# Fitting a Nanobody to the Helical Face of a Rubrerythrin Protein

A surface that mixes hydrocarbon with charge poses a double problem: a binder must cover the nonpolar side chains without stranding charged ones away from water or a partner. The helices of this target, a rubrerythrin diiron-binding domain-containing protein from Nitrospinota, presented such a surface.

Target sequence: MVVTNSELLELSIKIEREGQRFYSQLAKHVDDEKVGEFLKLMVKEEAAHEIHFKKLLETECDCGWENDEDLKRLVKENFQTDIFPPLEEILSQLPRFEGLEKAFDFAIEAENVAVEFYRILGKACTNFELKTNILLLEKAEMEHCKVVGTLKKRVLENLS

Starting nanobody: QVQLQESGGGLVQPGGSLRLSCTASESILSILLMGWYRQISGKERELVARIMGESGVTDYSDSVKGRFTITRDNTKNTVYLQMNSLKRGDTAVYYCNAIVFKGDDLVDIWGQGTQVTVSS

Computed backbone of the complex, before any changes:
Amino acid sequence: MVVTNSELLELSIKIEREGQRFYSQLAKHVDDEKVGEFLKLMVKEEAAHEIHFKKLLETECDCGWENDEDLKRLVKENFQTDIFPPLEEILSQLPRFEGLEKAFDFAIEAENVAVEFYRILGKACTNFELKTNILLLEKAEMEHCKVVGTLKKRVLENLS
Amino acid sequence: QVQLQESGGGLVQPGGSLRLSCTASESILSILLMGWYRQISGKERELVARIMGESGVTDYSDSVKGRFTITRDNTKNTVYLQMNSLKRGDTAVYYCNAIVFKGDDLVDIWGQGTQVTVSS
């Protein structure tokens, strides 16, 4: 199976859109005003990433991605399913504390998948400027993991 | 602990410009969020502009959009607020704010404030 530049860009766009939808919805379910503000800022950040990838897709980016086993595995594992959880399903089936706990835990796992995706994408990239931008995206997603973990603790402590 | 040093305030005529600076004692890449709030006399402190430390994503209050620009210089650990087309209603004490991790907690750090006065 050969993975095209367009498929990788579309997967990148998908990841960023899923995050936007998830965090925008999560912001509606938390009462803590500071937590809500951070979630909305994360939505803006992911929207900026999506716009970047859309421009690369529209300009038929010469992205220089070499197909290797890690890249093929990553696409195969993530192309068929969403990496961010279906928030409303989680929250509708569980009590508030447990639903939010699970939602945050799944979000952290989704951010870890995004980190791995961008790490592999950056490693496979031969276009120097794009590689640099992807490594910055990897770091941004690592920061998202840390932020979401901190927000989880704050939200759950306020419910108990 | 992160400390913030503000500068750049002063007296300016309507339509004029000023640039505020806020220098952090630690790398601004390790700071989650930096920005400015202002306190107009007789009112509560309000958001002006903020910038995420890693991504550089910005957020502005509606009252300053198109007139104010927040930027950062990672090599100087400094965030700037360029204020153009200043109005009398922009007169306030401007406070730098940073949000940092302290262990597992998010903590607000505030500067001392710098006065901006727009008057003829």

All structures and outcomes here were predicted rather than measured, and real binding may differ. A script made each variant from the best design so far, called the template. Changes always refer to the binder, and numbering runs sequentially along each chain rather than by an antibody scheme.

## 1. L33F

In CDR1, L33 rested against target F38 and L41. Phenylalanine was strongly disfavored by the calculation. No reliable pose emerged; the ring may have been too bulky for this nonpolar patch.

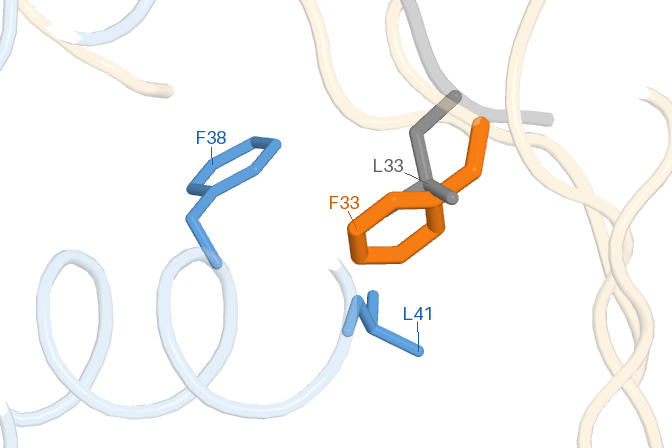
L33F beside target F38 and L41, with the old side chain gray, the new one orange and target residues blue. These views use one predicted model apiece and draw its polar contacts as dashes; the description keeps to bonds found in a majority of the models.

## 2. T58Y

T58 in CDR2 only grazed target K44. The tyrosine variant scored below the template. Its placement was uncertain, and the marginal original contact did not explain the loss.

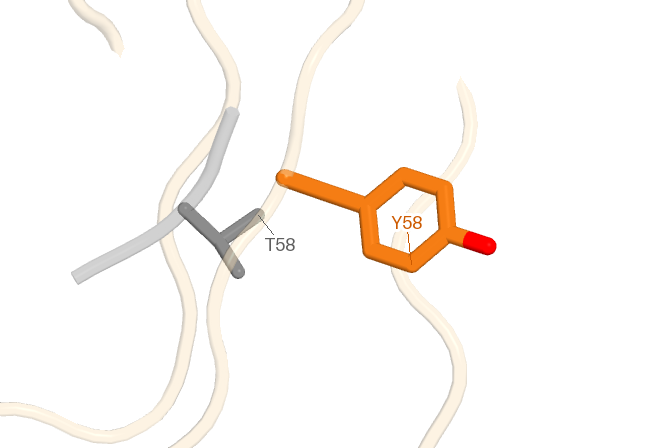
The T58Y change, with no target residue near enough to draw.

## 3. M52H+E54Y+D59E

Within CDR2, M52 touched target L41 and E45, while E54 and D59 formed salt bridges to target K139 and K44, respectively. Predicted binding was greatly reduced. The complex was poorly defined, and although losing the charge at 54 may have contributed, no change was isolated.

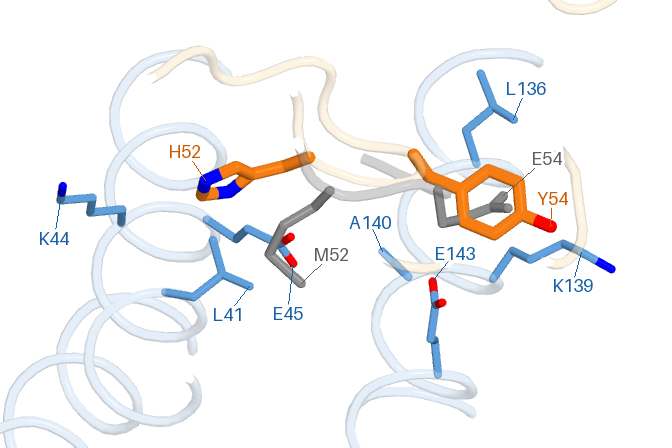
E54Y and M52H near target L41, E45 and K139.

## 4. S55Y

The CDR2 residue S55 hydrogen-bonded to target E45. The tyrosine variant outperformed the template in silico and replaced it. Y55 lay against target H49 and L137, suggesting that broad ring packing was worth more than serine's hydrogen bond.

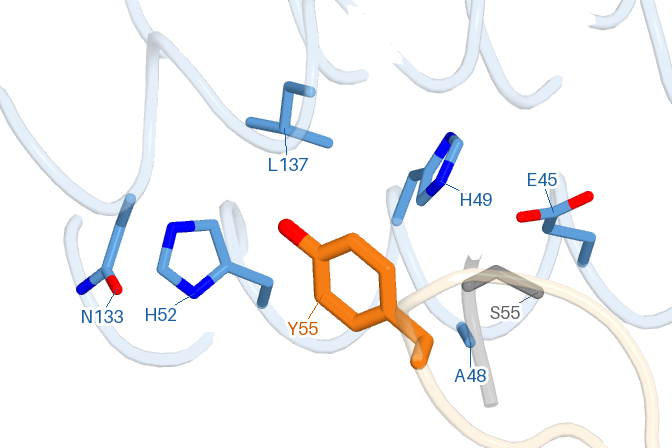
S55Y among target E45, H49 and L137.

## 5. I99T+F101I+D108K

In CDR3, I99 met target F38, F101 covered target K146 and V147, and D108 paired with target K34. The variant scored far below the template. It lacked a dependable pose. Setting lysine opposite lysine was a plausible cause, though inseparable from the accompanying changes.

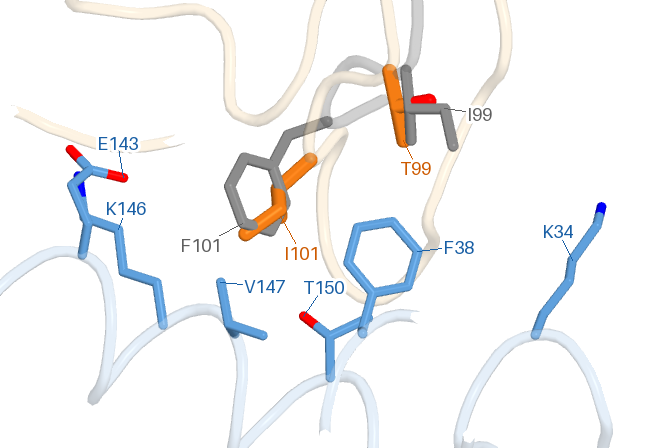
F101I and I99T with target F38, K146 and V147.

## 6. M52S

Binder M52 stretched across target L41 and E45. With serine there, predicted binding was reduced. New contacts could not be assigned, but serine was probably too short to fill the space.

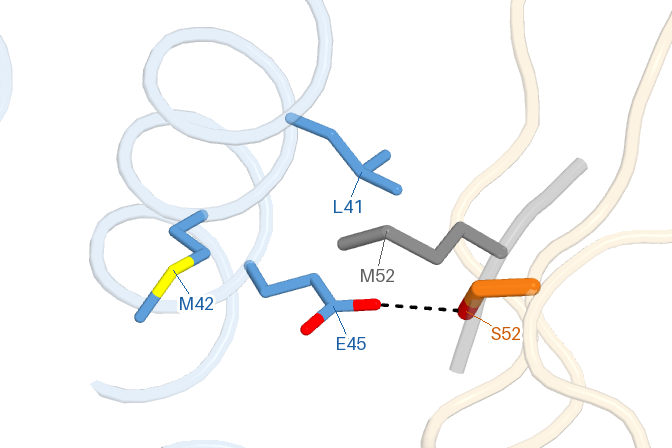
M52S beside target L41, M42 and E45.

## 7. D108M

Binder D108 made a salt bridge with target K34. Methionine underperformed badly in silico. The geometry was unresolved; presumably an uncharged thioether could not replace a carboxylate as lysine's partner.

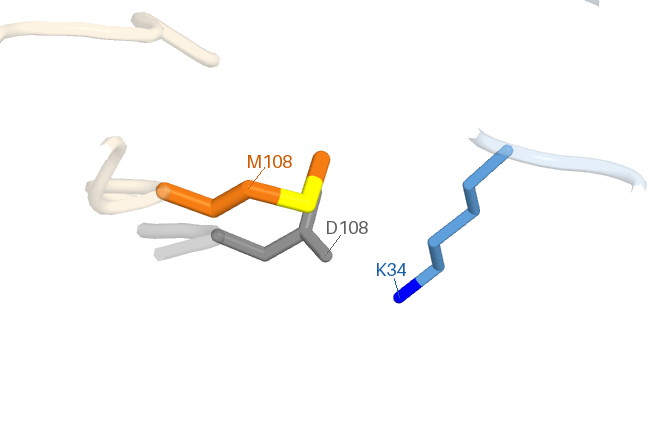
D108M opposite target K34.

## 8. L32S+E54M+Y55S

L32 in CDR1 contacted target F38, E143 and V147. Binder E54 paired with target K139, and binder Y55 met target H49 and L137. The calculation heavily disfavored the combination and settled on no clear arrangement. Losing nonpolar surface and an ion pair together was the likely cost.

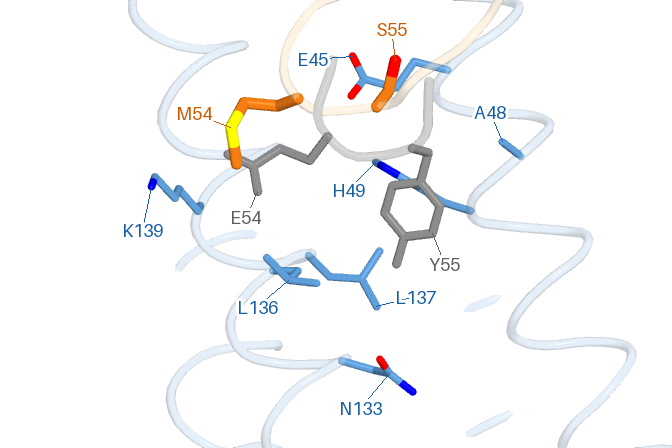
Y55S and E54M laid onto the template's pose, near target H49, L137 and K139.

## 9. D108Q

This change put a neutral amide in place of the carboxylate facing target K34. The variant scored below the template. No trustworthy pose was found, but the milder loss than with methionine suggested that polarity partly substituted for charge.

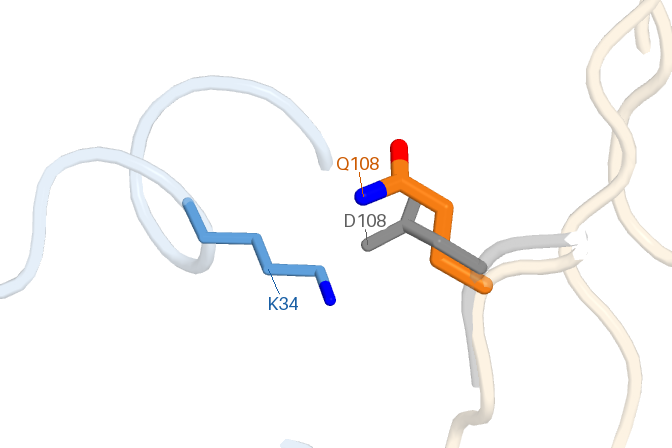
D108Q beside target K34.

## 10. Y55D

The ring of binder Y55 leaned on target H49 and L137. Aspartate sharply reduced predicted binding. Its contacts remained uncertain; it probably forfeited the ring's packing while bringing negative charge near target E45.

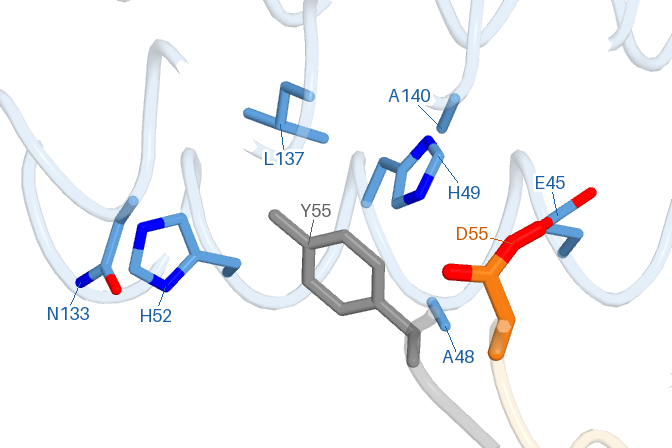
Y55D among target E45, H49 and L137.

## 11. L33I+E54K+D59G

Binder L33 touched target F38 and L41, while E54 bridged to target K139, and D59 to target K40 and K44. The variant underperformed by a wide margin in silico. It could not be placed reliably. Removing acids that faced lysines may have hurt, although isoleucine's different branching could also have mattered.

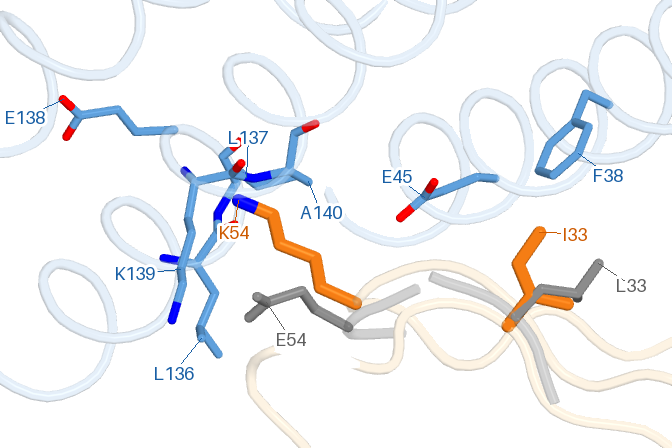
E54K and L33I superimposed on the template's pose, with target F38 and K139.

## 12. F101I+D104G+D105E

In CDR3, F101 lay on target K146 and V147. Binder D104 and D105 brushed target T150, with D104 also skimming target K153. The calculation favored this variant, which became the template.

I101 kept the old partners and added target T150, G104 stayed peripheral, and E105 approached the like-charged target E157. Elsewhere, binder M52 traded contact with target E45 for F38. A better-seated loop may have outweighed the repulsion, but no single change could be credited.

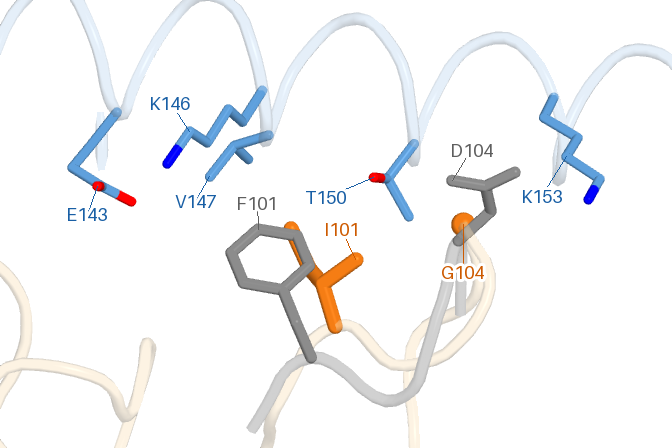
F101I and D104G near target K146, V147, T150 and K153.

## 13. D108F

Binder D108 still paired with target K34. Phenylalanine scored far below the template. The model gave no credible pose, and the result suggested that a ring was no better than methionine at replacing the ion pair.

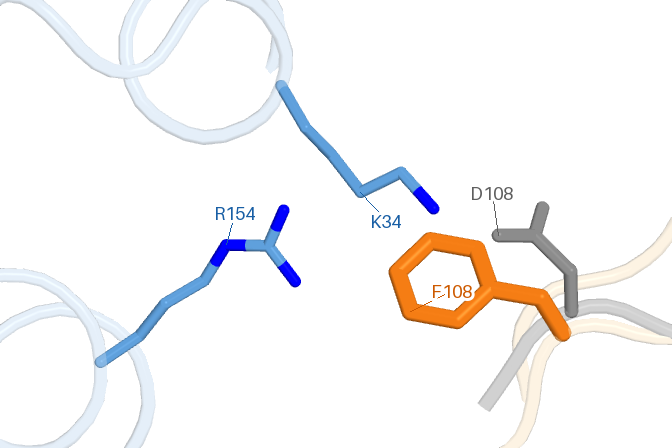
D108F laid onto the template's pose, near target K34 and R154.

## 14. R50K

R50 in CDR2 formed a salt bridge with target E37 and touched target L41. Predicted binding was essentially unchanged, and the template kept arginine. K50 preserved the bridge but lost the packing, while binder D59 gained a bridge to target K40. Positive charge appeared to be the main requirement at 50.

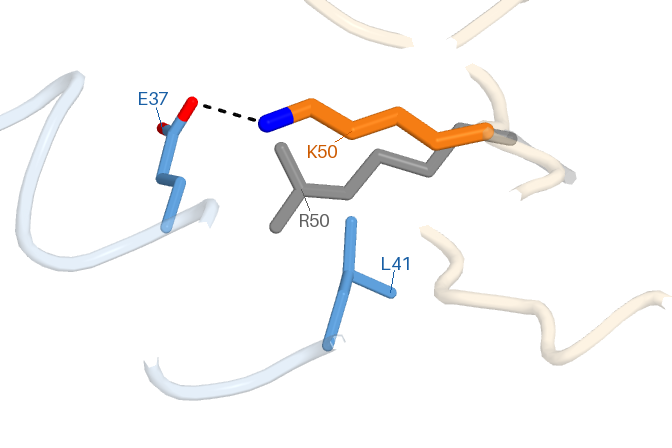
R50K beside target E37 and L41.

## 15. M52R

Binder M52 now sat against target F38, L41 and M42. Arginine improved predicted binding and was carried forward. R52 contacted target F38, L41 and E45 and formed salt bridges to target E45 and E143, while binder R50 lost its contact with target L41. Arginine's long stem apparently did much of methionine's work, and its charged tip engaged the nearby acids.

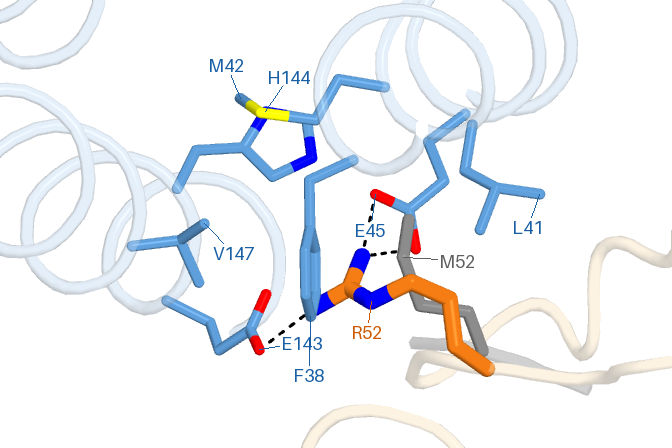
M52R among target F38, L41, E45 and E143.

## 16. E54V

Binder E54 lay along target L136 and K139, pairing with the lysine's charge. Valine was disfavored by the calculation. V54 made only glancing contact with target A140, probably lacking both the reach and the charge this position needed.

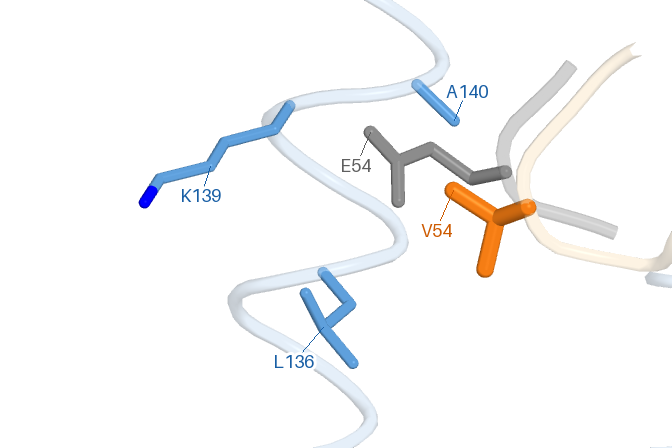
E54V near target L136, K139 and A140.

## 17. Y55S

Binder Y55 now nestled among target A48, H49, H52, L136, L137 and A140, hydrogen-bonding to that H52. The return to serine underperformed in silico. S55 recovered its hydrogen bond to target E45, and binder L32 gained contact with target E143. However, binder E54 lost its bridge to target K139 and neared the like-charged E143. The ring thus seemed both to supply packing and to help position its neighbor.

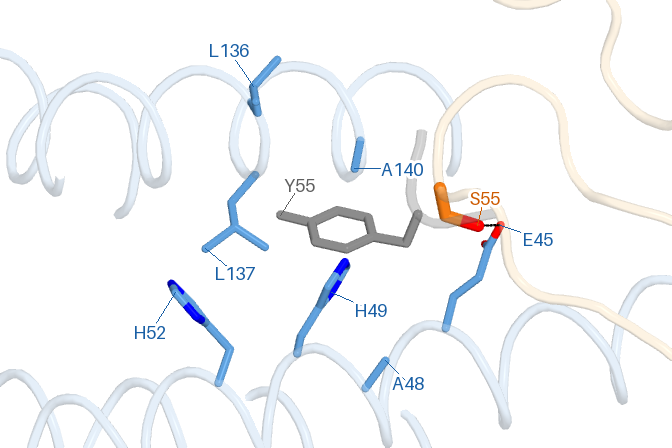
Y55S with target E45, H49, H52 and L137.

## 18. R52S+E54D+Y55K

Binder R52 bridged to target E45 and E143, E54 paired with target K139, and Y55 filled the space by target H49 and L137. Predicted binding was severely reduced. No convincing complex emerged, probably because CDR2 gave up packing and charge complementarity at once.

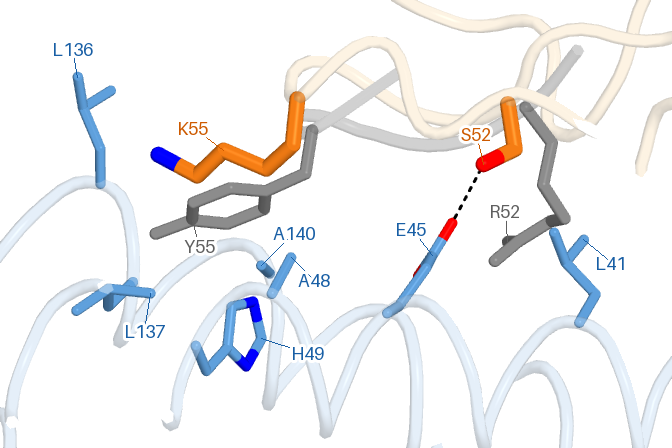
R52S and Y55K near target L41, E45, H49 and L137.

## What the site favored

The best design was variant 15, which carried M52R+S55Y+F101I+D104G+D105E. It scored far above the starting nanobody, and its interface was predicted with confidence.

Final sequence: QVQLQESGGGLVQPGGSLRLSCTASESILSILLMGWYRQISGKERELVARIRGEYGVTDYSDSVKGRFTITRDNTKNTVYLQMNSLKRGDTAVYYCNAIVIKGGELVDIWGQGTQVTVSS

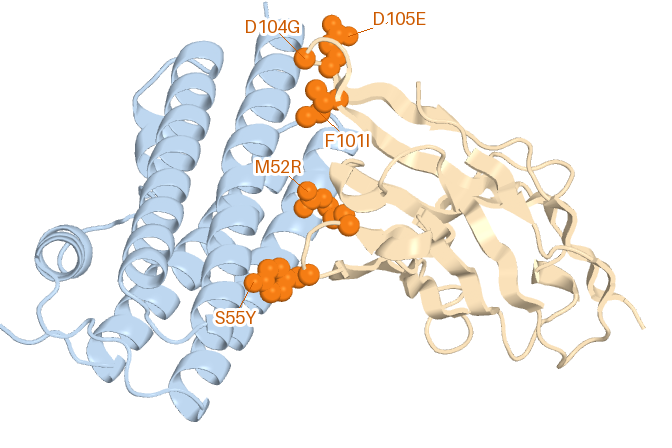
The final complex, with the target pale blue, the binder pale orange and side chains that differ from the start as orange spheres.

The predictions favored a nonpolar center. Binder L32, L33, I99 and L106 gathered around target F38, with I101 alongside on target K146 and T150. In CDR2, they favored a long cation at 52, able to cross that center and reach target E45 and E143, and a tyrosine at 55 against the target's histidines and leucines.

Around the rim, they favored opposite charges: binder acids at 54 and 108 for target K139 and K34, and arginine or lysine at 50 for target E37. Binder D59 paired with target K44, although it was never changed alone.

The changes to avoid, by these calculations, were added aromatic bulk at 33 or 58, serine at 52, small polar or acidic residues at 55, and loss of the acid at 54 or 108, above all a nonpolar replacement at 108.